# Learning from single and grouped replacements in a binder for ZapA

The target is the cell division protein ZapA from Kallipyga.

Target sequence: MSVLSSGGEEEAMSGQDREVNRMQVTINGDRYVLKSKKNKEEMERVTDYVNRKIGEINRSDLRFNKTMQTTLAMMNMTDDLFLAQDELKETEEEKAGLEEEVRALQVENKELKERIHRQEEASIDREEDLKALRENLKASEDKILLLSKQFQEYQRTHR

Starting binder, the first current lead: SDDAEALARRLLQAFFQLLIPGFESLEVIREGDDDDGDDGDDGSVVELEFSDDDPEALEEYERLLAQAAEELERELRRERRR

Computed backbone of the complex, before any changes:
């Protein structure tokens, strides 16, 4: 289906700075300015994630001060990061294996297509040979019939 | 403590460096400049700039994380005795 015509919102293309994007955020009660050359969406996504993880710590144990909450959340986020990196590594290895399988299947497919092509050419050659043999056979049959009629006519006149 | 707080901020900045393509800095907004709220306390800009994604950023992050974990354990021991 076509993707249309939210186009008015795409005016932001003209305003997009490639240099540095700035975003003011609050992380666990402290205000920060994030600066990055790219991707305000990613800046927002990371900030939201950080605040959610800190919020989970807040709900689970109210005796932590803000610094301990942030540090513990960072440790948990680091665990998530390393787990995700391990999963990415496993996925990349699986992807590489699948890519190898696809390559092997593509080679086999090409070989099978070439084999089919050779069989088709051979089949055409055989059909041509059979057609020629059938034509020769019919010509021989016609010739025999003609000679037979000529012989019968000869016998009639001679007596 | 103030040391632990500074370390947590540095750790947070290093984490953003690892996760945001093109991250430049994470700066604390000073109280006296443009804040009319009531935060008051830090008053200073903490700035740690990392260029691009490089292997030294991960090593720095891991070093900071180890320091923060040690500080957290000390704080947790103090809190449990309460």
């Amino acid at each position: 289906m076509s993707v249309l015509s939210s186009g008015g919102e795409e005016e932001a293309m003209s305003g997009q700075d490639r240099e540095v994007n700035r975003m003011q955020v609050t992380i666990n009660g402290d205000r920060y300015v994030l600066k990055s050359k790219k991707n305000k969406e990613e800046m927002e996504r990371v900030t939201d994630y950080v605040n959610r993880k800190i919020g989970e710590i807040n709900r689970s144990d109210l005796r932590f001060n803000k610094t301990m909450q942030t540090t513990l959340a960072m440790m948990n986020m680091t665990d998530d990061l390393f787990l995700a990196q391990d999963e990415l590594k496993e996925t990349e290895e699986e992807k590489a294996g699948l890519e190898e399988e696809v390559r092997a299947l593509q080679v086999e497919n090409k070989e099978l297509k070439e084999r089919i092509h050779r069989q088709e050419e051979a089949s055409i050659d055989r059909e041509e040979d059979l057609k020629a043999l059938r034509e020769n056979l019919k010509a021989s049959e016609d010739k025999i019939l003609l000679l037979s009629k000529q012989f019968q006519e000869y016998q009639r006149t001679h007596r | 403590s103030d040391d632990a707080e500074a370390l947590a901020r540095r750790l947070l900045q290093a984490f953003f460096q690892l996760l945001i393509p093109g991250f430049e800095s994470l700066e604390v907004i000073r109280e006296g400049d443009d804040d009319d709220g009531d935060d008051g306390d830090d008053g200073s800009v903490v700035e740690l700039e990392f260029s691009d994604d490089d292997p030294e950023a991960l090593e720095e992050y891991e070093r900071l994380l180890a320091q923060a974990a040690e500080e957290l354990e000390r704080e947790l021991r103090r809190e449990r005795r309460r």

The structures and the verdicts on binding below are all computed predictions; none has been measured.

1. What happens when p.Gly22Leu puts a large side chain into the binder's loop between its first helix and first strand? The mutant ranks worse in silico, so the starting design remains the current lead. Binder Gly22 uses its backbone to hydrogen-bond with target Ser36 and Lys37. With leucine there, the model no longer places the binder with confidence, so no new contacts can be read. A likely reason is size: glycine has no side chain to accommodate, and leucine has a bulky one.

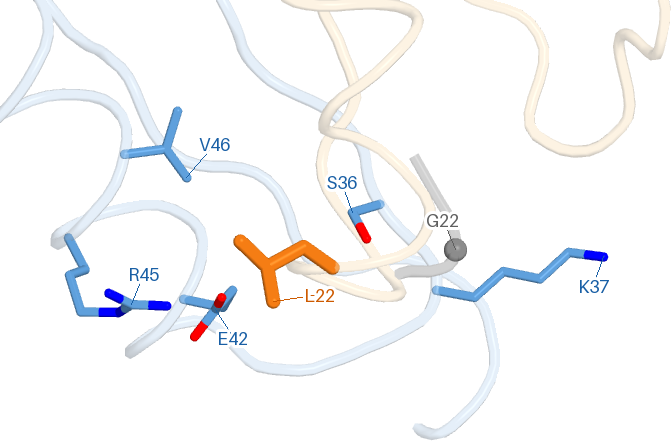
Binder p.Gly22Leu, old side chain gray and new one orange, near target Ser36, Lys37, Glu42, Arg45 and Val46 in blue. Here and below, any dashes link polar atoms that lie close in one sampled model; the text follows the consensus of the predictions, so the two can differ.

2. Does p.Arg82Phe, a swap of charge for an aromatic ring at the binder's last residue, change anything? Predicted affinity stays about level, and the replacement is not carried forward. Neither arginine nor phenylalanine makes a steady contact with the target here. Binder Glu5 does lose its proximity to target Asp30, a pairing of like charges, but with no visible effect on rank. The simplest inference is that a side chain that does not reach the target has little to offer it.

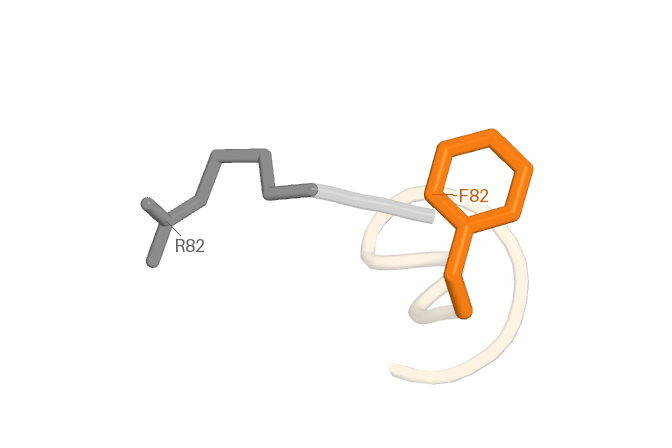
Binder p.Arg82Phe at the chain's end, with no target residue close enough to be drawn.

3. Now take four at once: p.Arg9Leu in the first helix, p.Ser25Phe in the first strand, and p.Glu62Arg + p.Leu76Lys in the second helix. How does the mutant fare? It is a poorer predicted binder, and the lead stands. In that lead, binder Arg9 forms a salt bridge with target Asp30, Ser25 pairs through its backbone with Lys35, Glu62 only grazes Phe82, and Leu76 packs against Phe64. The mutant's pose is too uncertain to show what replaces these. Putting a charged lysine where leucine met an aromatic ring may hurt, but the four effects cannot be separated.

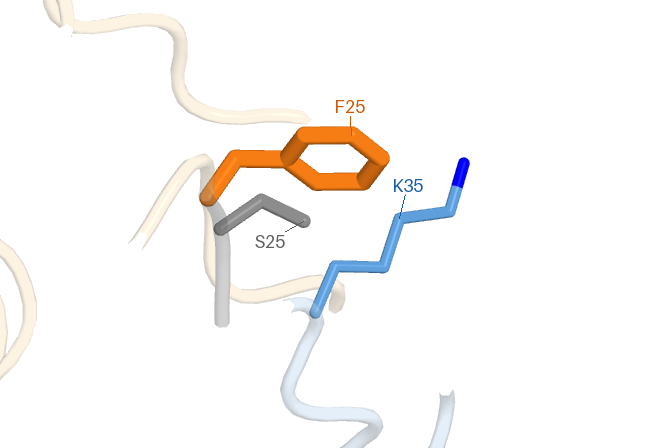
Binder p.Ser25Phe, one of the four replacements, beside target Lys35.

4. Can one nonpolar side chain stand in for another? Try p.Leu12Met in the first helix, p.Phe23Leu in the loop, p.Leu26Ile in the first strand and p.Ala69Gly in the second helix. Predicted affinity is about the same, and none of the four is kept. Met12 still packs on target Ile27 and Met74 and adds Tyr32; Ile26 keeps Tyr32 and Leu34. Leu23 touches its neighbors as lightly as Phe23 did, while Gly69 loses most of alanine's contact with Met75. The broadly preserved nonpolar contacts fit the level result, though opposing small effects could also be hidden in it.

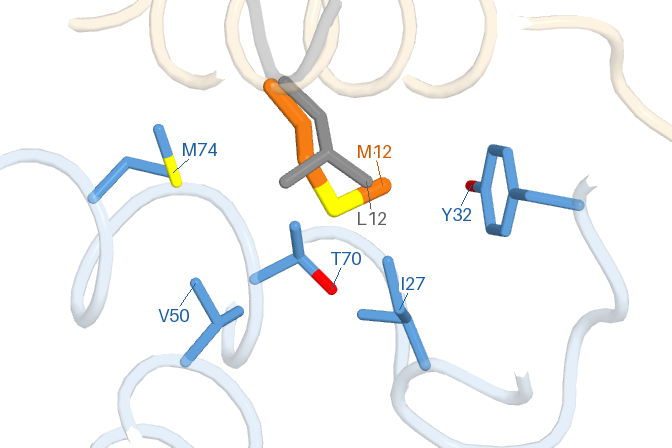
Binder p.Leu12Met, one of the four replacements, near target Ile27, Tyr32, Val50, Thr70 and Met74.

5. What does p.Ala8Val, a modest enlargement in the first helix, do on its own? The mutant is predicted to bind far more tightly, and Val8 is carried forward in the new current lead. Binder Ala8 only brushed target Thr67, Thr70 and Thr71; Val8 packs firmly on Thr67 and Thr70. Elsewhere, binder Phe15 gains Val46, Ile20 gains Glu42 and Phe23 gains Met43, while Leu12 gives up Ile27 and Phe16 gives up Val50. Since this is the only replacement, the credit is its own. The likely reason is that valine's extra bulk fills space that alanine left open.

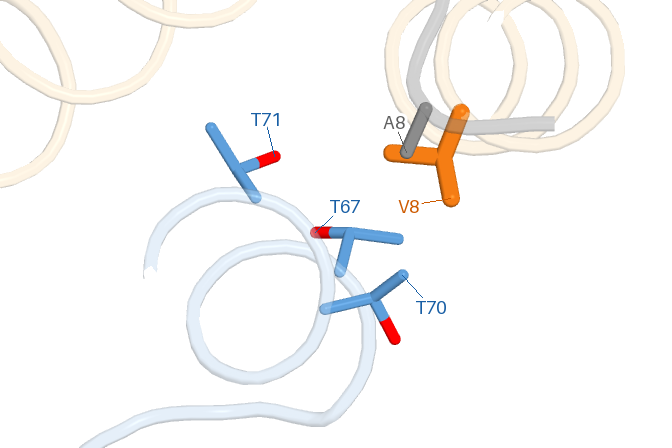
Binder p.Ala8Val facing target Thr67, Thr70 and Thr71.

6. With Val8 in place, what follows from p.Glu5Ala + p.Leu12His in the first helix and p.Asp42Gln + p.Val46Ile in the long loop beyond the first strand? The mutant ranks far worse in silico and is set aside. In the current lead, binder Glu5 packs on target Thr67 and Leu12 on Thr70 and Met74, whereas Asp42 has no steady contact and Val46 barely reaches Asn39. None of the new side chains can be placed reliably. Polar histidine is a doubtful substitute for leucine against methionine, which makes position 12 a suspect, but nothing here isolates it.

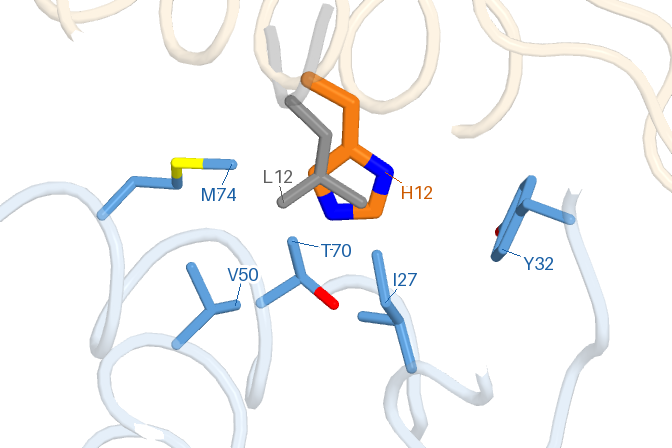
Binder p.Leu12His, one of the four replacements, near target Ile27, Tyr32, Val50, Thr70 and Met74.

7. How does the design respond to p.Val8His in the first helix, p.Leu26Trp in the first strand and p.Tyr61Thr in the second helix? It underperforms the current lead by a wide margin in silico, and the lead is unchanged. All three sites matter to the modeled interface: Val8 packs on target Thr67 and Thr70, Leu26 on Tyr32 and Leu34, and Tyr61 on Met74 and Thr78, with a hydrogen bond to Thr78 as well. The new pose is not trustworthy enough to trace each loss. Threonine is much smaller than tyrosine and has no ring, so lost packing there is plausible, though unproven.

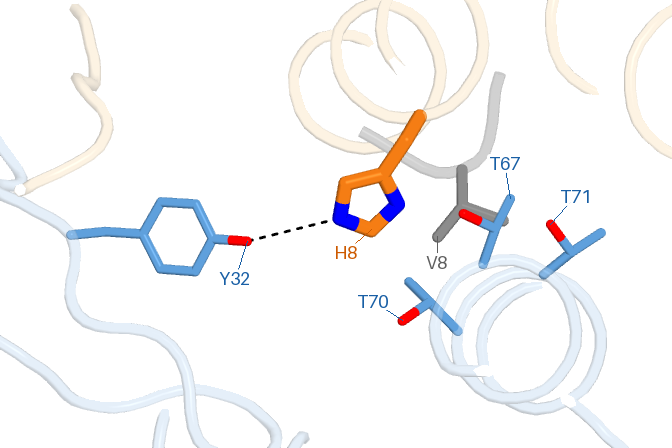
Binder p.Val8His, one of the three replacements, near target Tyr32, Thr67, Thr70 and Thr71.

8. What if p.Val8Ala restores the original first-helix residue, alongside p.Pro21Val in the loop, p.Ser25Ala in the first strand and p.Phe50Trp in the second helix? The mutant is a far poorer predicted binder, and Val8 stays in the lead. Here an earlier result helps: alanine at position 8 is the only difference between the starting design and this lead, so that reversal alone would be expected to cost a great deal. The other three remain unjudged. In the lead, binder Pro21 packs on target Lys38, Ser25 pairs by backbone with Lys35 and Phe50 packs on Leu81; the mutant's own contacts are unclear.

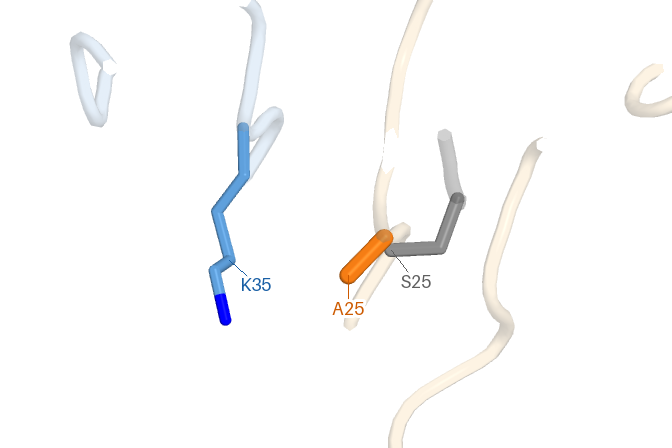
Binder p.Ser25Ala, one of the four replacements, beside target Lys35.

9. Does p.Leu11Phe + p.Leu12His in the first helix, joined by p.Ile20Leu in the loop after it and p.Ser44Ala in the long loop, suit this surface? Predicted affinity falls sharply, and the lead holds. Binder Leu11 packs on target Met74, Leu12 on Thr70 and Met74, and Ile20 on Glu42, Met43 and Val46; Ser44 has no steady contact. No dependable pose shows what the mutant does instead. This is the second far worse group to contain His12, which strengthens the suspicion about a polar ring there without settling it.

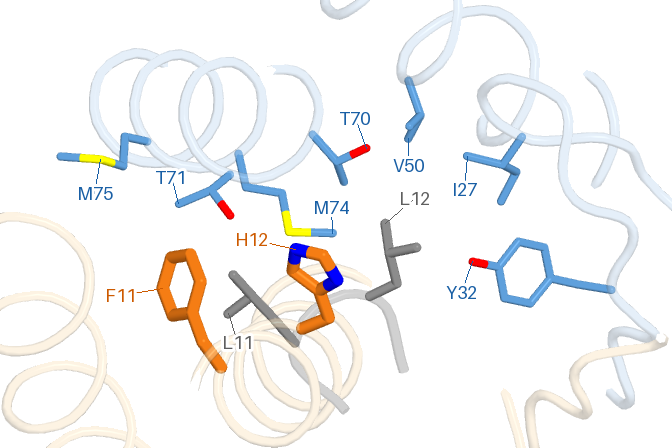
Binder p.Leu11Phe and p.Leu12His near target Ile27, Tyr32, Val50, Thr70, Thr71, Met74 and Met75.

10. What comes of adding polarity and changing charge with p.Phe16Tyr in the first helix, p.Glu27Arg in the first strand and p.Glu79Gln in the second helix? This mutant outperforms the lead in silico, and all three replacements are carried forward. Tyr16 still packs on target Ile27, Leu34 and Val46, and now hydrogen-bonds to Thr47. Arg27 gives up glutamate's salt bridge with Lys35 but keeps the backbone pairing with Val33. Gln79 touches Arg63 and Met68 only lightly. Tyrosine's hydroxyl, added to a retained ring, is a plausible source of the gain, but the three were not tested apart.

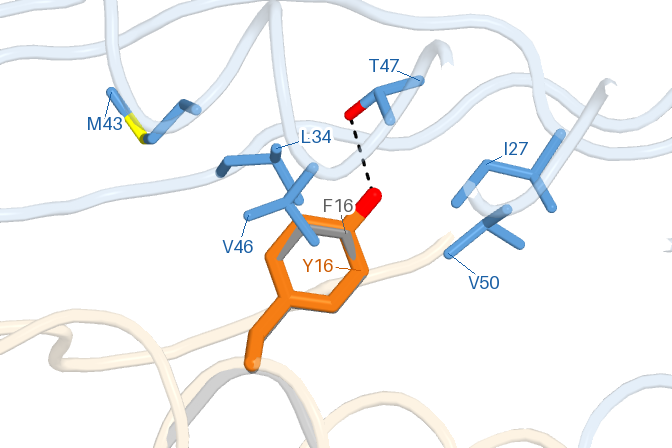
Binder p.Phe16Tyr, one of the three replacements, near target Ile27, Leu34, Met43, Val46, Thr47 and Val50.

11. Near the start of the first helix, does p.Glu5Ile, a charged side chain traded for a nonpolar one, matter? Predicted affinity is essentially unchanged, so Glu5 stays. Both side chains touch target Thr67 only lightly. With so little contact either way, a level result is unsurprising. It also suggests that this glutamate's charge is not essential.

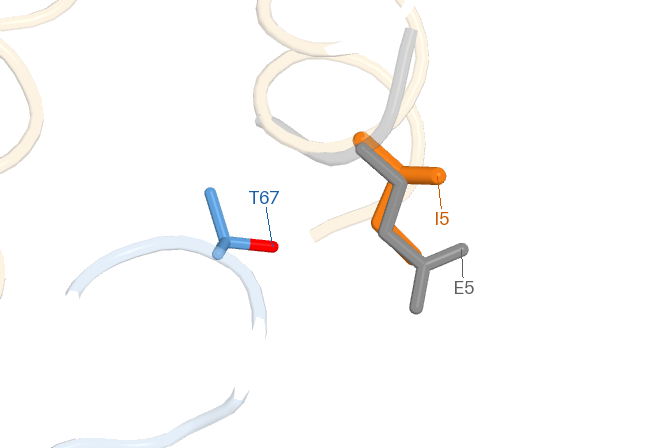
Binder p.Glu5Ile beside target Thr67.

12. And p.Arg9Glu + p.Leu19Met in the first helix with p.Glu75Leu in the second? The mutant is predicted to bind more weakly, and none of the three is adopted. Binder Arg9 had grazed target Tyr32, and Glu9 has no steady contact. Met19 only skims Val46, where Leu19 packed. Leu75 packs on Met68 just as Glu75 did, but neighboring Leu76 loses that same methionine. Binder Leu12 gains Tyr32, evidently not enough to compensate. The weakened packing at position 19 may contribute, though the blame cannot be divided.

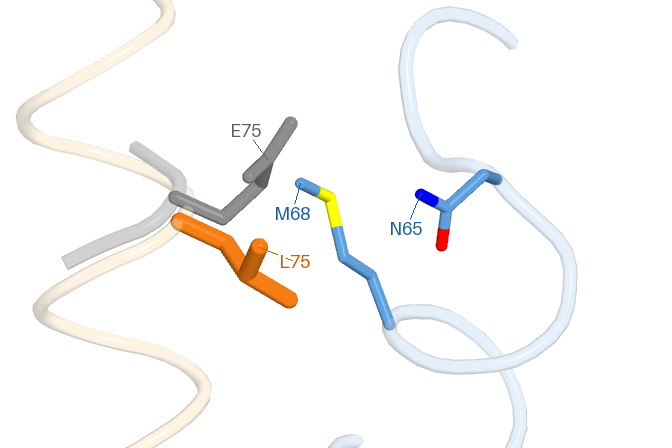
Binder p.Glu75Leu, one of the three replacements, near target Asn65 and Met68.

13. Can the first strand tolerate p.Glu24Asp, which keeps the charge but shortens the side chain? It ranks about the same, and Glu24 is retained. The backbone pairing with target Lys35 survives, as does packing on that residue; only the contact with Lys37 disappears. The inference is that this outer contact contributes little to the prediction.

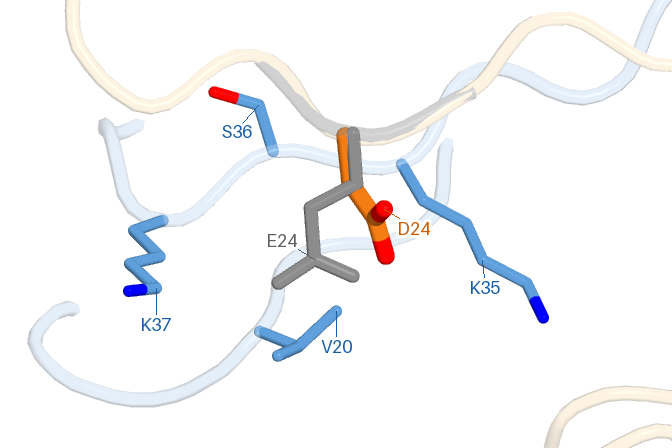
Binder p.Glu24Asp near target Val20, Lys35, Ser36 and Lys37.

14. In the loop after the first helix, is p.Ile20Val too small a side chain? Predicted affinity shows no clear change, and Ile20 remains. Valine packs on the same three target residues as isoleucine: Glu42, Met43 and Val46. The two are similar in shape and both nonpolar, which fits the even result.

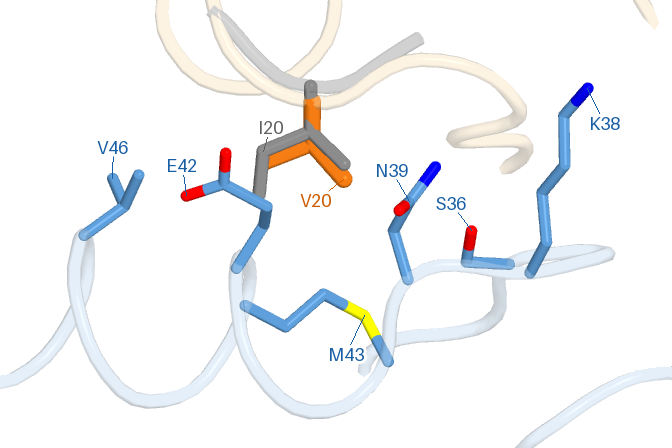
Binder p.Ile20Val near target Ser36, Lys38, Asn39, Glu42, Met43 and Val46.

15. What does p.Phe15Tyr in the first helix do together with p.Asp38Glu in the long loop and p.Pro55Glu + p.Leu72Phe in the second helix? The mutant is a better predicted binder, and all four replacements enter the lead. Tyr15 keeps every packing partner of Phe15: target Val46, Val50, Met74 and Met77. Phe72 still packs on Met68 and Thr71, exchanging Leu72 for Phe64, while binder Leu76 lets Phe64 go. Glu38 merely grazes Arg22, and residue 55 has no steady contact before or after. The larger aromatic side chain at 72 may help, but the group does not reveal which replacement earns the gain.

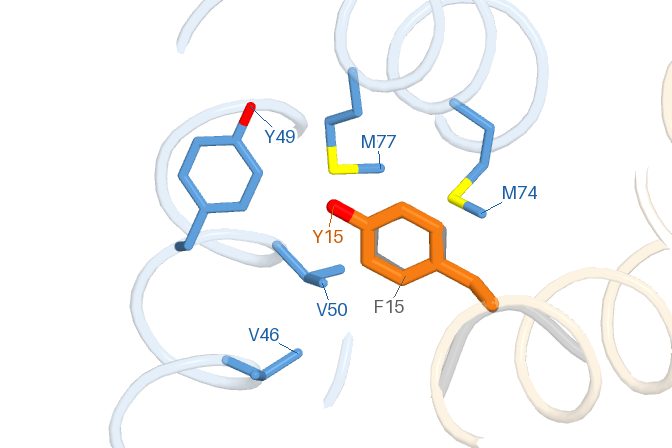
Binder p.Phe15Tyr, one of the four replacements, near target Val46, Tyr49, Val50, Met74 and Met77.

This last mutant is the overall best, and it ranks far better in silico than the starting design. It carries p.Ala8Val + p.Phe15Tyr + p.Phe16Tyr + p.Glu27Arg + p.Asp38Glu + p.Pro55Glu + p.Leu72Phe + p.Glu79Gln.

Final binder: SDDAEALVRRLLQAYYQLLIPGFESLRVIREGDDDDGEDGDDGSVVELEFSDDDEEALEEYERLLAQAAEEFERELRRQRRR

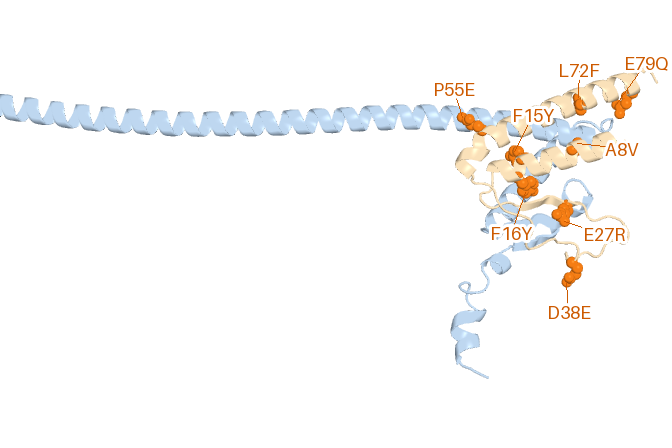
The final complex, target pale blue and binder pale orange, with side chains that differ from the start shown as orange spheres.

What, then, does this target want from a binder? The predictions favor a first helix with a nonpolar face. Position 8 gives the clearest lesson: valine outranks alanine when tested alone, packing on target Thr67 and Thr70. Positions 11, 12 and 19 hold leucines against Met74, Thr70 and Val46; methionine at 12 appears in a level group, while histidine there appears only in far worse ones. Tyrosines at 15 and 16 keep their aromatic packing, and Tyr16 adds a hydrogen bond to Thr47, though both arrived in groups.

In the loop, the predictions favor keeping Gly22 small and position 20 branched and nonpolar, with isoleucine and valine about equal. The first strand pairs with the target's strand through its backbone, while Leu26 packs on Tyr32 and Leu34. Along the second helix, Tyr61, Leu65 and Phe72 offer rings or nonpolar bulk to a surface rich in methionine and threonine.

The predictions advise against bulk at position 22 and, more tentatively, against polar or charged substitutes at buried nonpolar positions such as 12 and 76. Positions 5 and 82 look forgiving of the single replacements tried, so they are poor places to seek large gains.